Nanobody mutations against Viral A-type inclusion protein

The target is Viral A-type inclusion protein from Bacteroidota, possibly a single domain of it: MTKGLRTSLLILMLTLFVSVSHSQESGEEPNKMISVMASHDEVMNDMPKLSKLINKLTTRANASYKKEKYELAIKNLKAANQSMVSWMENFSERFDADEMMKGKQLTEEKKKWLLEEEKKIALLKEEIDLSISQAERILNN

The starting nanobody is: QLQLVESGGGLVQAGGSMRLSCAASRNVDSYLVGWHRQAPGKQRELVAKILSSMYHYADSVKGRFTISRDNTKNTVYLQMNSLKVEDTAVYYCAADVLNDTYDYWGQGTQVTVSS

Predicted structure:
Amino acid sequence: MTKGLRTSLLILMLTLFVSVSHSQESGEEPNKMISVMASHDEVMNDMPKLSKLINKLTTRANASYKKEKYELAIKNLKAANQSMVSWMENFSERFDADEMMKGKQLTEEKKKWLLEEEKKIALLKEEIDLSISQAERILNN
Amino acid sequence: QLQLVESGGGLVQAGGSMRLSCAASRNVDSYLVGWHRQAPGKQRELVAKILSSMYHYADSVKGRFTISRDNTKNTVYLQMNSLKVEDTAVYYCAADVLNDTYDYWGQGTQVTVSS
């Protein structure tokens, strides 16, 4: 009687462990694509500021006999803008609209590409932020 | 492929100065190059970063540290002035390529500031 009850309790505990371990998955792929697209939108929100800074620096460069610092800042702002355009072009070559906007499942190869693109957009944000910071320092002396 | 070698660390008294060097195996002008540090029992933190002629400093070192570059030597420098005991850490040079998936890190150099 008591020995059979102990055996039954052990079997029940093992089945509970198996059941608990089965429920841990989540949809991490859609979250990463959403995060990458959100990062893109954040970066795009800086575009009007890049244009304003280029215009201000161009005016200062044209009025200054020491124009080299203004021209360097302009060059870096324009390079940041070009990096954004290039990133979006390359991203659109790798992913289709259903993958970007509708949660279409990615192949294993494209999951690796998405990790790459996440790093690229983060570094692009660094370039944009640094170019803005340099321009603002130069405009404020 | 890219190799980074830090040098210039050692022991220095508080209030002193020290210059760290990060020698790269090739030109890094198009890389985001950063100095990071890790004090005992703390997480690694950014100290300064440079991309071409553009730079940024952590608030804790602003006005005391200067990051610079010599492209003829493929070297990035960290000039550290007015050193404090809390600047004691292992300092790491790191580089990122804007279109690459890999980070490059040096092995680190110890900086110890004694009071």
């Amino acid at each position: 009687m008591t020995k059979g009850l102990r055996t039954s309790l052990l079997i029940l505990m093992l089945t509970l462990f198996v059941s608990v371990s089965h429920s841990q998955e989540s949809g991490e792929e859609p979250n990463k694509m959403i995060s990458v697209m959100a990062s893109h939108d954040e970066v795009m929100n800086d575009m009007p500021k890049l244009s304003k800074l280029i215009n201000k620096l161009t005016t200062r460069a044209n009025a200054s006999y020491k124009k080299e610092k203004y021209e360097l800042a302009i060059k870096n702002l324009k390079a940041a803008n070009q990096s954004m355009v290039s990133w979006m072009e390359n991203f659109s070559e790798r992913f289709d609209a259903d993958e970007m906007m509708k949660g279409k499942q990615l192949t294993e190869e494209k999951k690796k590409w998405l990790l790459e693109e996440e790093k690229k957009i983060a570094l692009l944000k660094e370039e944009i932020d640094l170019s803005i910071s340099q321009a603002e320092r130069i405009l404020n002396n | 492929q890219l190799q980074l070698v830090e040098s210039g660390g050692g022991l220095v008294q508080a209030g002193g100065s020290m210059r760290l060097s990060c020698a790269a195996s090739r030109n890094v002008d198009s890389y985001l190059v950063g100095w990071h540090r890790q004090a005992p029992g703390k997480q690694r933190e950014l100290v300064a970063k440079i991309l071409s002629s553009m730079y940024h400093y952590a608030d804790s070192v602003k006005g005391r540290f200067t990051i610079s570059r010599d492209n003829t030597k493929n070297t990035v420098y960290l000039q550290m002035n007015s050193l404090k005991v809390e600047d004691t850490a292992v300092y790491y040079c790191a580089a990122d390529v804007l279109n690459d998936t890999y980070d490059y890190w040096g092995q680190g150099t110890q900086v110890t500031v004694s009071s």

None of these binders has been made or assayed, so all structures and outcomes are computed predictions.

Q: Numbering each chain sequentially, what does the binder mutation N99->D in CDR3 do?

A: Predicted binding is reduced. N99 only grazes the target's K120, and the aspartate variant cannot be placed reliably. So faint a contact does not explain the loss.

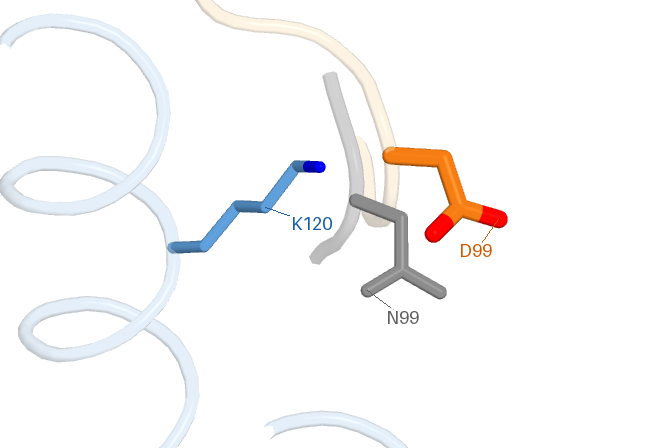
N99->D overlaid on the parent pose near target K120, with the old side chain gray, the new one orange and target residues blue. Dashes in these pictures mark polar contacts in a single prediction; a bond that most other predictions lack is treated as absent in the text.

Q: What about Y55->V, in CDR2?

A: It is predicted to weaken binding. Y55 lies against the target's R137, whereas the variant has no dependable pose. Valine is probably too short to replace the ring's broad face.

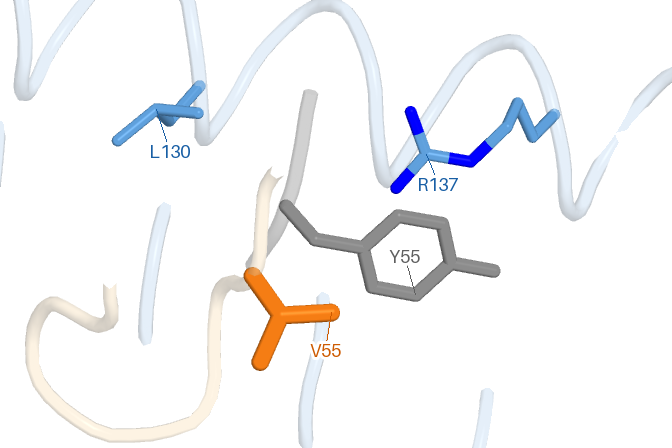
Y55->V, with target L130 and R137.

Q: How does K49->G, also in CDR2, fare?

A: Predicted binding is reduced. K49 forms a salt bridge with the target's E126. The variant's placement is uncertain, but glycine has no charge to offer, which likely accounts for the loss.

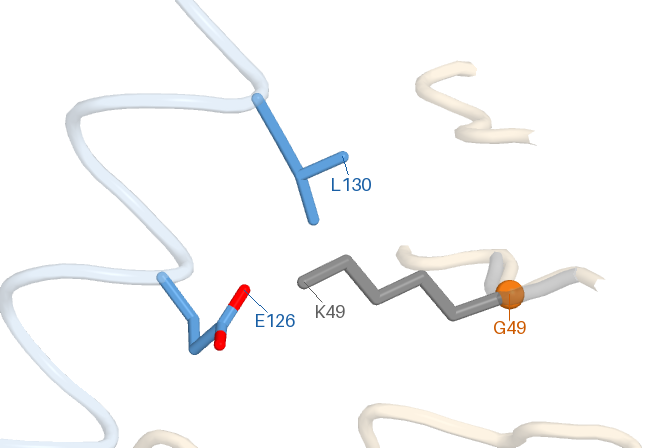
K49->G overlaid on the parent pose, with target E126 and L130.

Q: And K49->Y, which puts a ring there?

A: This too is predicted to weaken binding, and no clear pose emerges. With both a tiny and a large neutral residue falling short, the position seems to need a positive charge facing target E126.

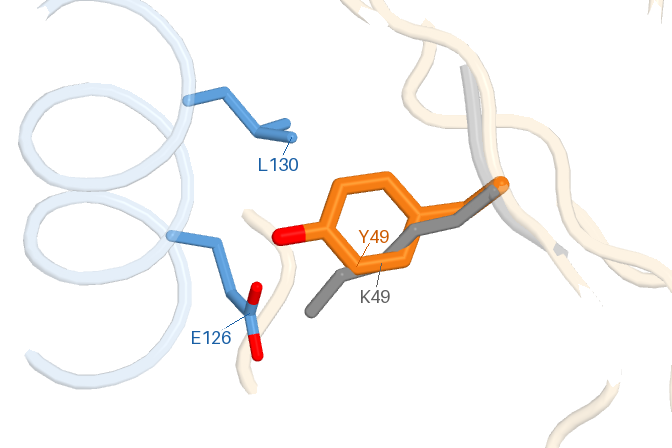
K49->Y overlaid on the parent pose, beside target E126 and L130.

Q: What follows from S52->T in CDR2?

A: Predicted binding is essentially unchanged, and the parent sequence stays. S52 has no consistent partner, and threonine merely brushes the target's N76. One added methyl group apparently contributes little.

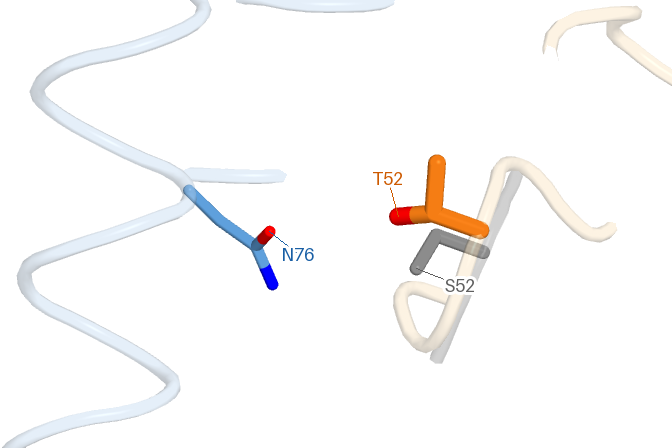
S52->T, with target N76.

Q: Back in CDR3, what does L98->F do?

A: It reduces predicted binding. L98 rests against the target's L123, while the variant finds no convincing fit. Both side chains are hydrophobic, so the ring's size or shape may be the difficulty.

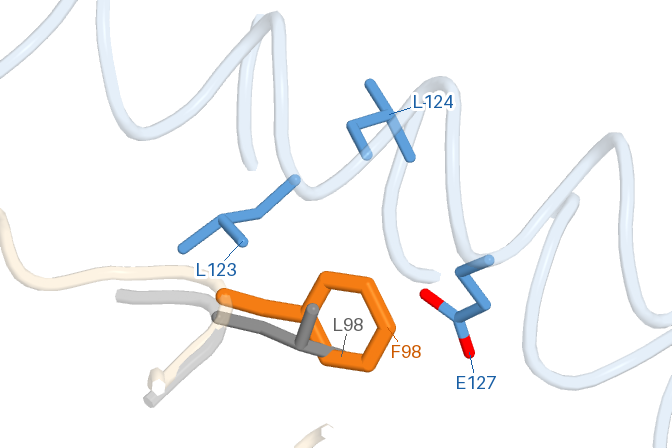
L98->F overlaid on the parent pose, with target L123, L124 and E127.

Q: What happens with M54->G in CDR2?

A: Binding is predicted to weaken. M54 nestles against the target's N76, L130 and S131. Glycine presumably leaves that surface uncovered, though the variant's pose is too uncertain to show it.

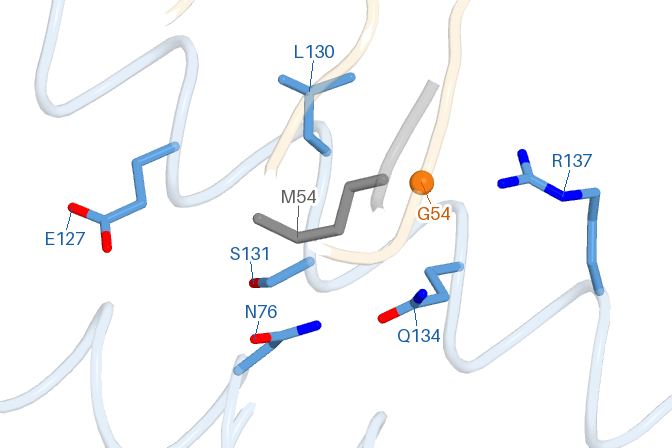
M54->G overlaid on the parent pose, with target residues including N76, L130 and S131.

Q: This round brings D96->V to CDR3. What is the result?

A: Predicted binding is greatly improved, and this variant becomes the parent sequence. D96 contacts the target's K119 and L123, forming a salt bridge with the lysine. V96 keeps only the L123 contact. A nonpolar neighbor probably suits that leucine, and stripping water from aspartate may cost more than its salt bridge repays.

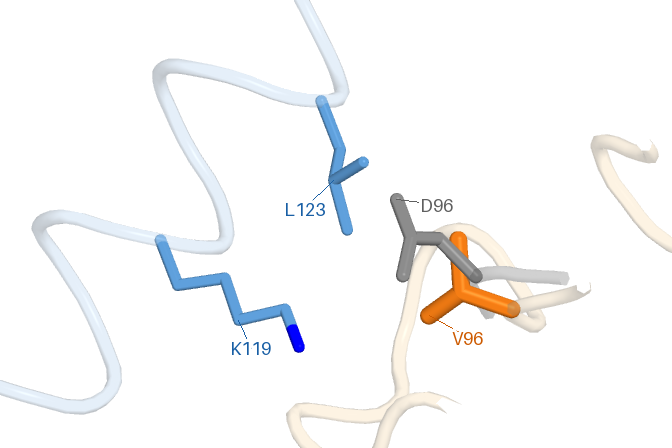
D96->V, with target K119 and L123.

Q: With V96 in place, how does N99->D fare?

A: Predicted binding is again reduced. The light touch of N99 on target K120 disappears, and aspartate gains no lasting partner. A nearby opposite charge does not guarantee a salt bridge.

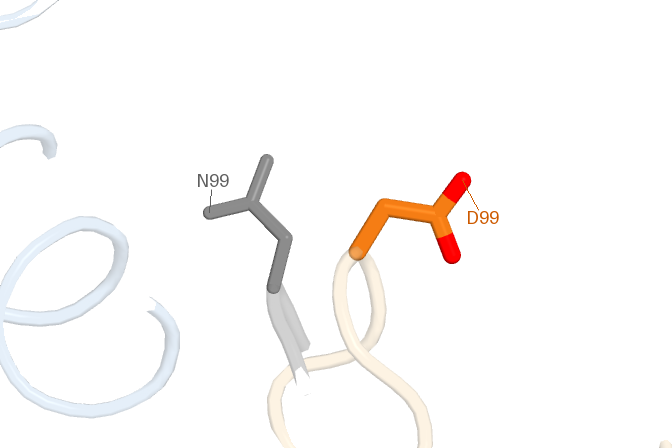
N99->D, with the parent overlaid on the new pose and no target residue near enough to draw.

Q: What does T101->G do in CDR3?

A: It leaves predicted binding about the same and is not kept. T101 sits against the target's E116, K119 and K120, with a backbone hydrogen bond to K119. With glycine the binder shifts, and the residue only skims target K119 and L123. The contacts do not explain why this costs so little.

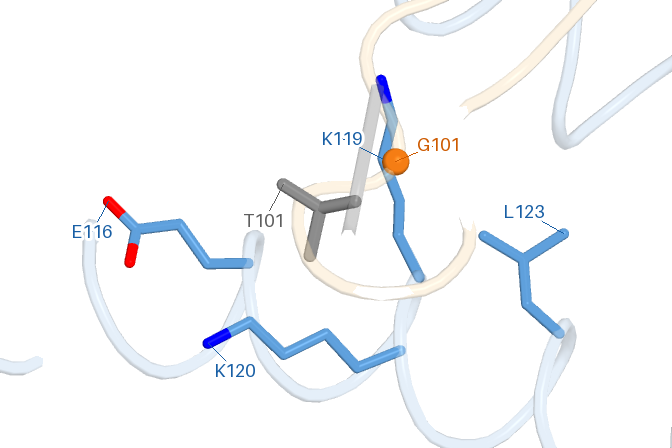
T101->G, with target E116, K119, K120 and L123.

Q: How about H56->L in CDR2?

A: The mutation is predicted to weaken binding. H56 just reaches the target's L130, and leucine makes similarly glancing contact with target L130 and S133. These marginal contacts leave the cause unclear.

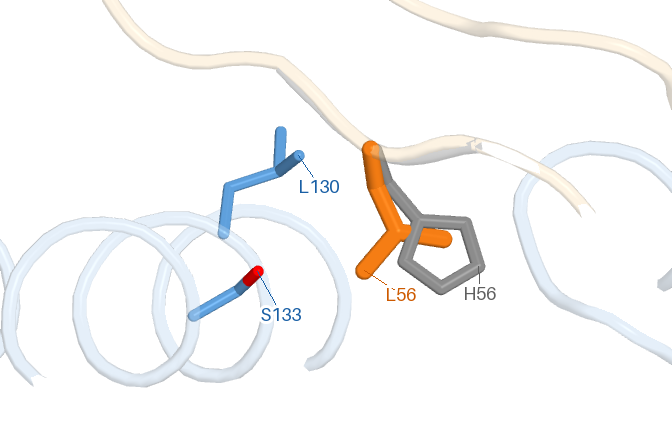
H56->L near target L130 and S133, with the parent overlaid on the new pose.

Q: Returning to CDR3, what comes of T101->V?

A: Predicted binding is improved, and V101 joins V96 in the parent sequence. Valine retains the packing against target E116 and the backbone hydrogen bond to K119, but not threonine's packing against the two target lysines. Since glycine is tolerated, the hydroxyl seems dispensable, and a methyl in its place may be easier to bury. The contacts alone do not establish this.

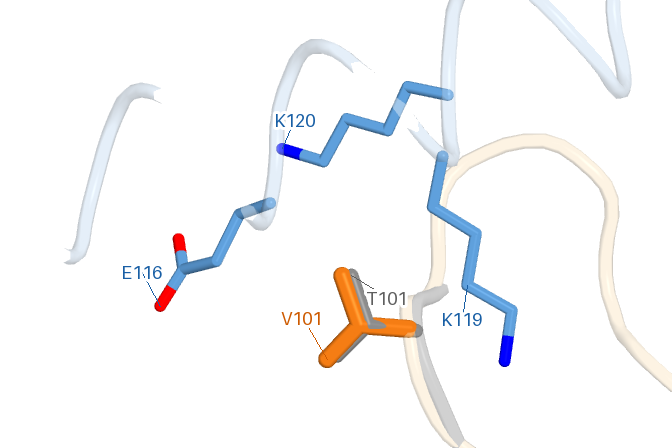
T101->V near target E116, K119 and K120, with the parent overlaid on the new pose.

Q: What does N99->D do alongside both valines?

A: Once more, predicted binding is reduced. The slight contact with target K120 goes and the binder moves. Its V101 now leans on target K119, but its Y55 loses a hydrogen bond to target R137. The cost may therefore arise away from the mutation.

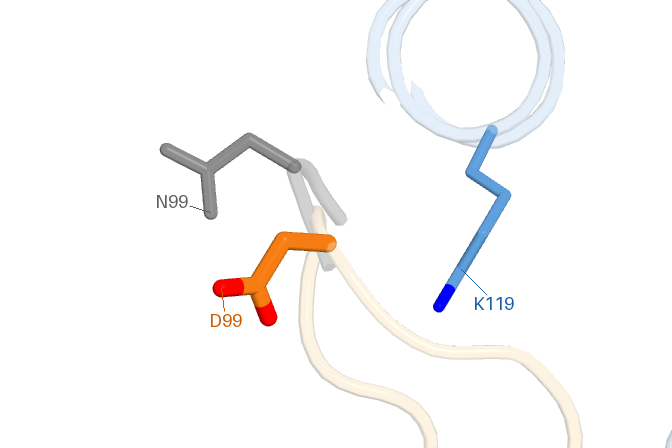
N99->D and target K119, with the parent overlaid on the new pose.

Q: And the uncharged alternative, N99->S?

A: Serine is also predicted to weaken binding. It holds no contact in place of the one with target K120, and as the pose shifts, the binder's L98 trades target E127 for K120. Charge cannot explain both substitutions, so asparagine may help shape CDR3.

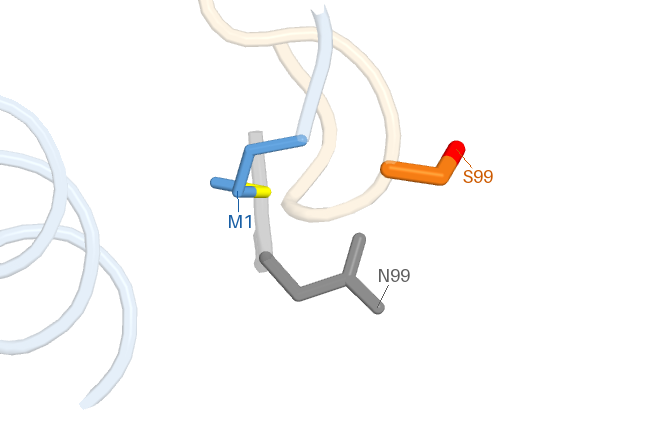
N99->S and target M1, with the parent overlaid on the new pose.

Q: In CDR2, what is the effect of S52->R?

A: It is predicted to strengthen binding, and R52 enters the parent sequence. By this round S52 lightly touches the target's N76. Arginine hydrogen-bonds to that residue and forms a salt bridge with target E127, while the binder's framework H36 gains contact with target F17. Reach and positive charge plausibly supply what threonine could not.

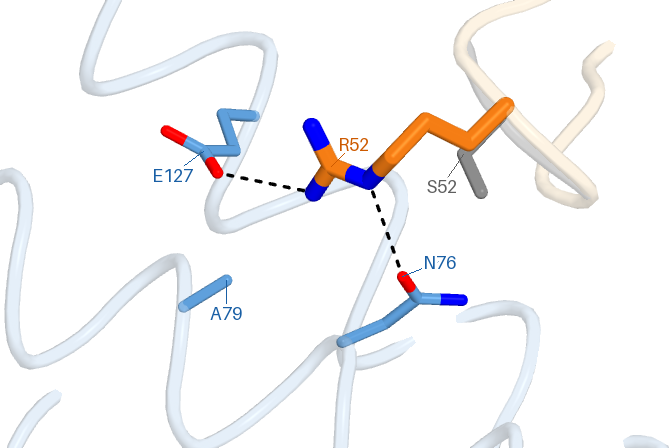
S52->R, with target N76, A79 and E127.

Q: What does M54->N do in the same loop?

A: Predicted binding is sharply reduced. M54 now fits against the target's N76, L130, S131 and Q134, and the asparagine variant yields no trustworthy pose. Together with the glycine result, this suggests that the site favors a long, nonpolar side chain.

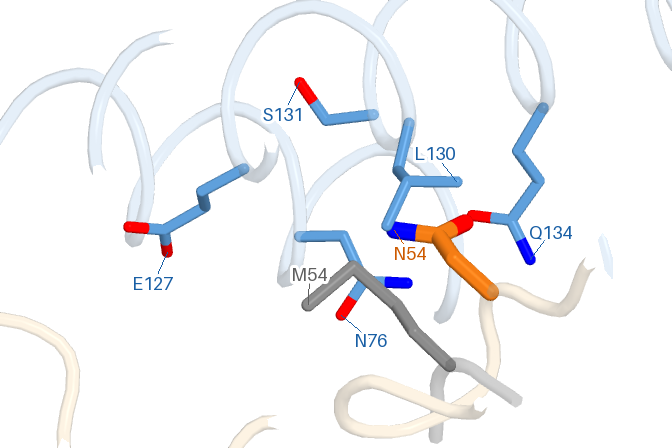
M54->N, with target N76, E127, L130, S131 and Q134.

The best-ranked design carries S52->R, D96->V and T101->V, and its predicted binding is greatly improved over the start: QLQLVESGGGLVQAGGSMRLSCAASRNVDSYLVGWHRQAPGKQRELVAKILRSMYHYADSVKGRFTISRDNTKNTVYLQMNSLKVEDTAVYYCAAVVLNDVYDYWGQGTQVTVSS

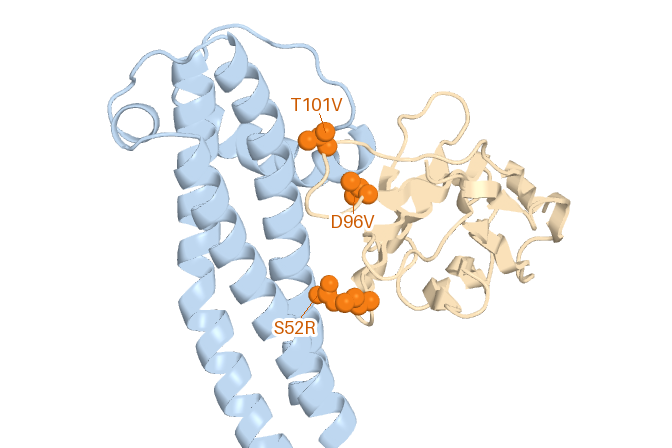
The final complex, with the target pale blue, the binder pale orange and the side chains from S52->R, D96->V and T101->V as orange spheres.

In this confidently modelled interface, the predictions favor matched charges around hydrophobic contacts on the target's helices. Positive K49 and R52 on the binder pair with target E126 and E127, and its negative D103, never varied here, pairs with target K119. In CDR2, they favor a long nonpolar M54 against target L130 and an aromatic Y55 against target R137. The binder's L51 adds packing and its S53 hydrogen-bonds to target N76 and Q134, though neither is varied.

In CDR3, the predictions favor modest aliphatic side chains: V96 against target F17 and L123, L98 against target E127, and V101 against target E116. The binder's L32, H36 and W105 help cover the target's hydrophobic F17 and V18. For predicted binding, the things to avoid in the binder are aspartate at 96, a bulky ring at 98, loss of charge at 49 and shorter side chains at 54 or 55. Its N99 and H56 also appear worth keeping, even though they hardly reach the target.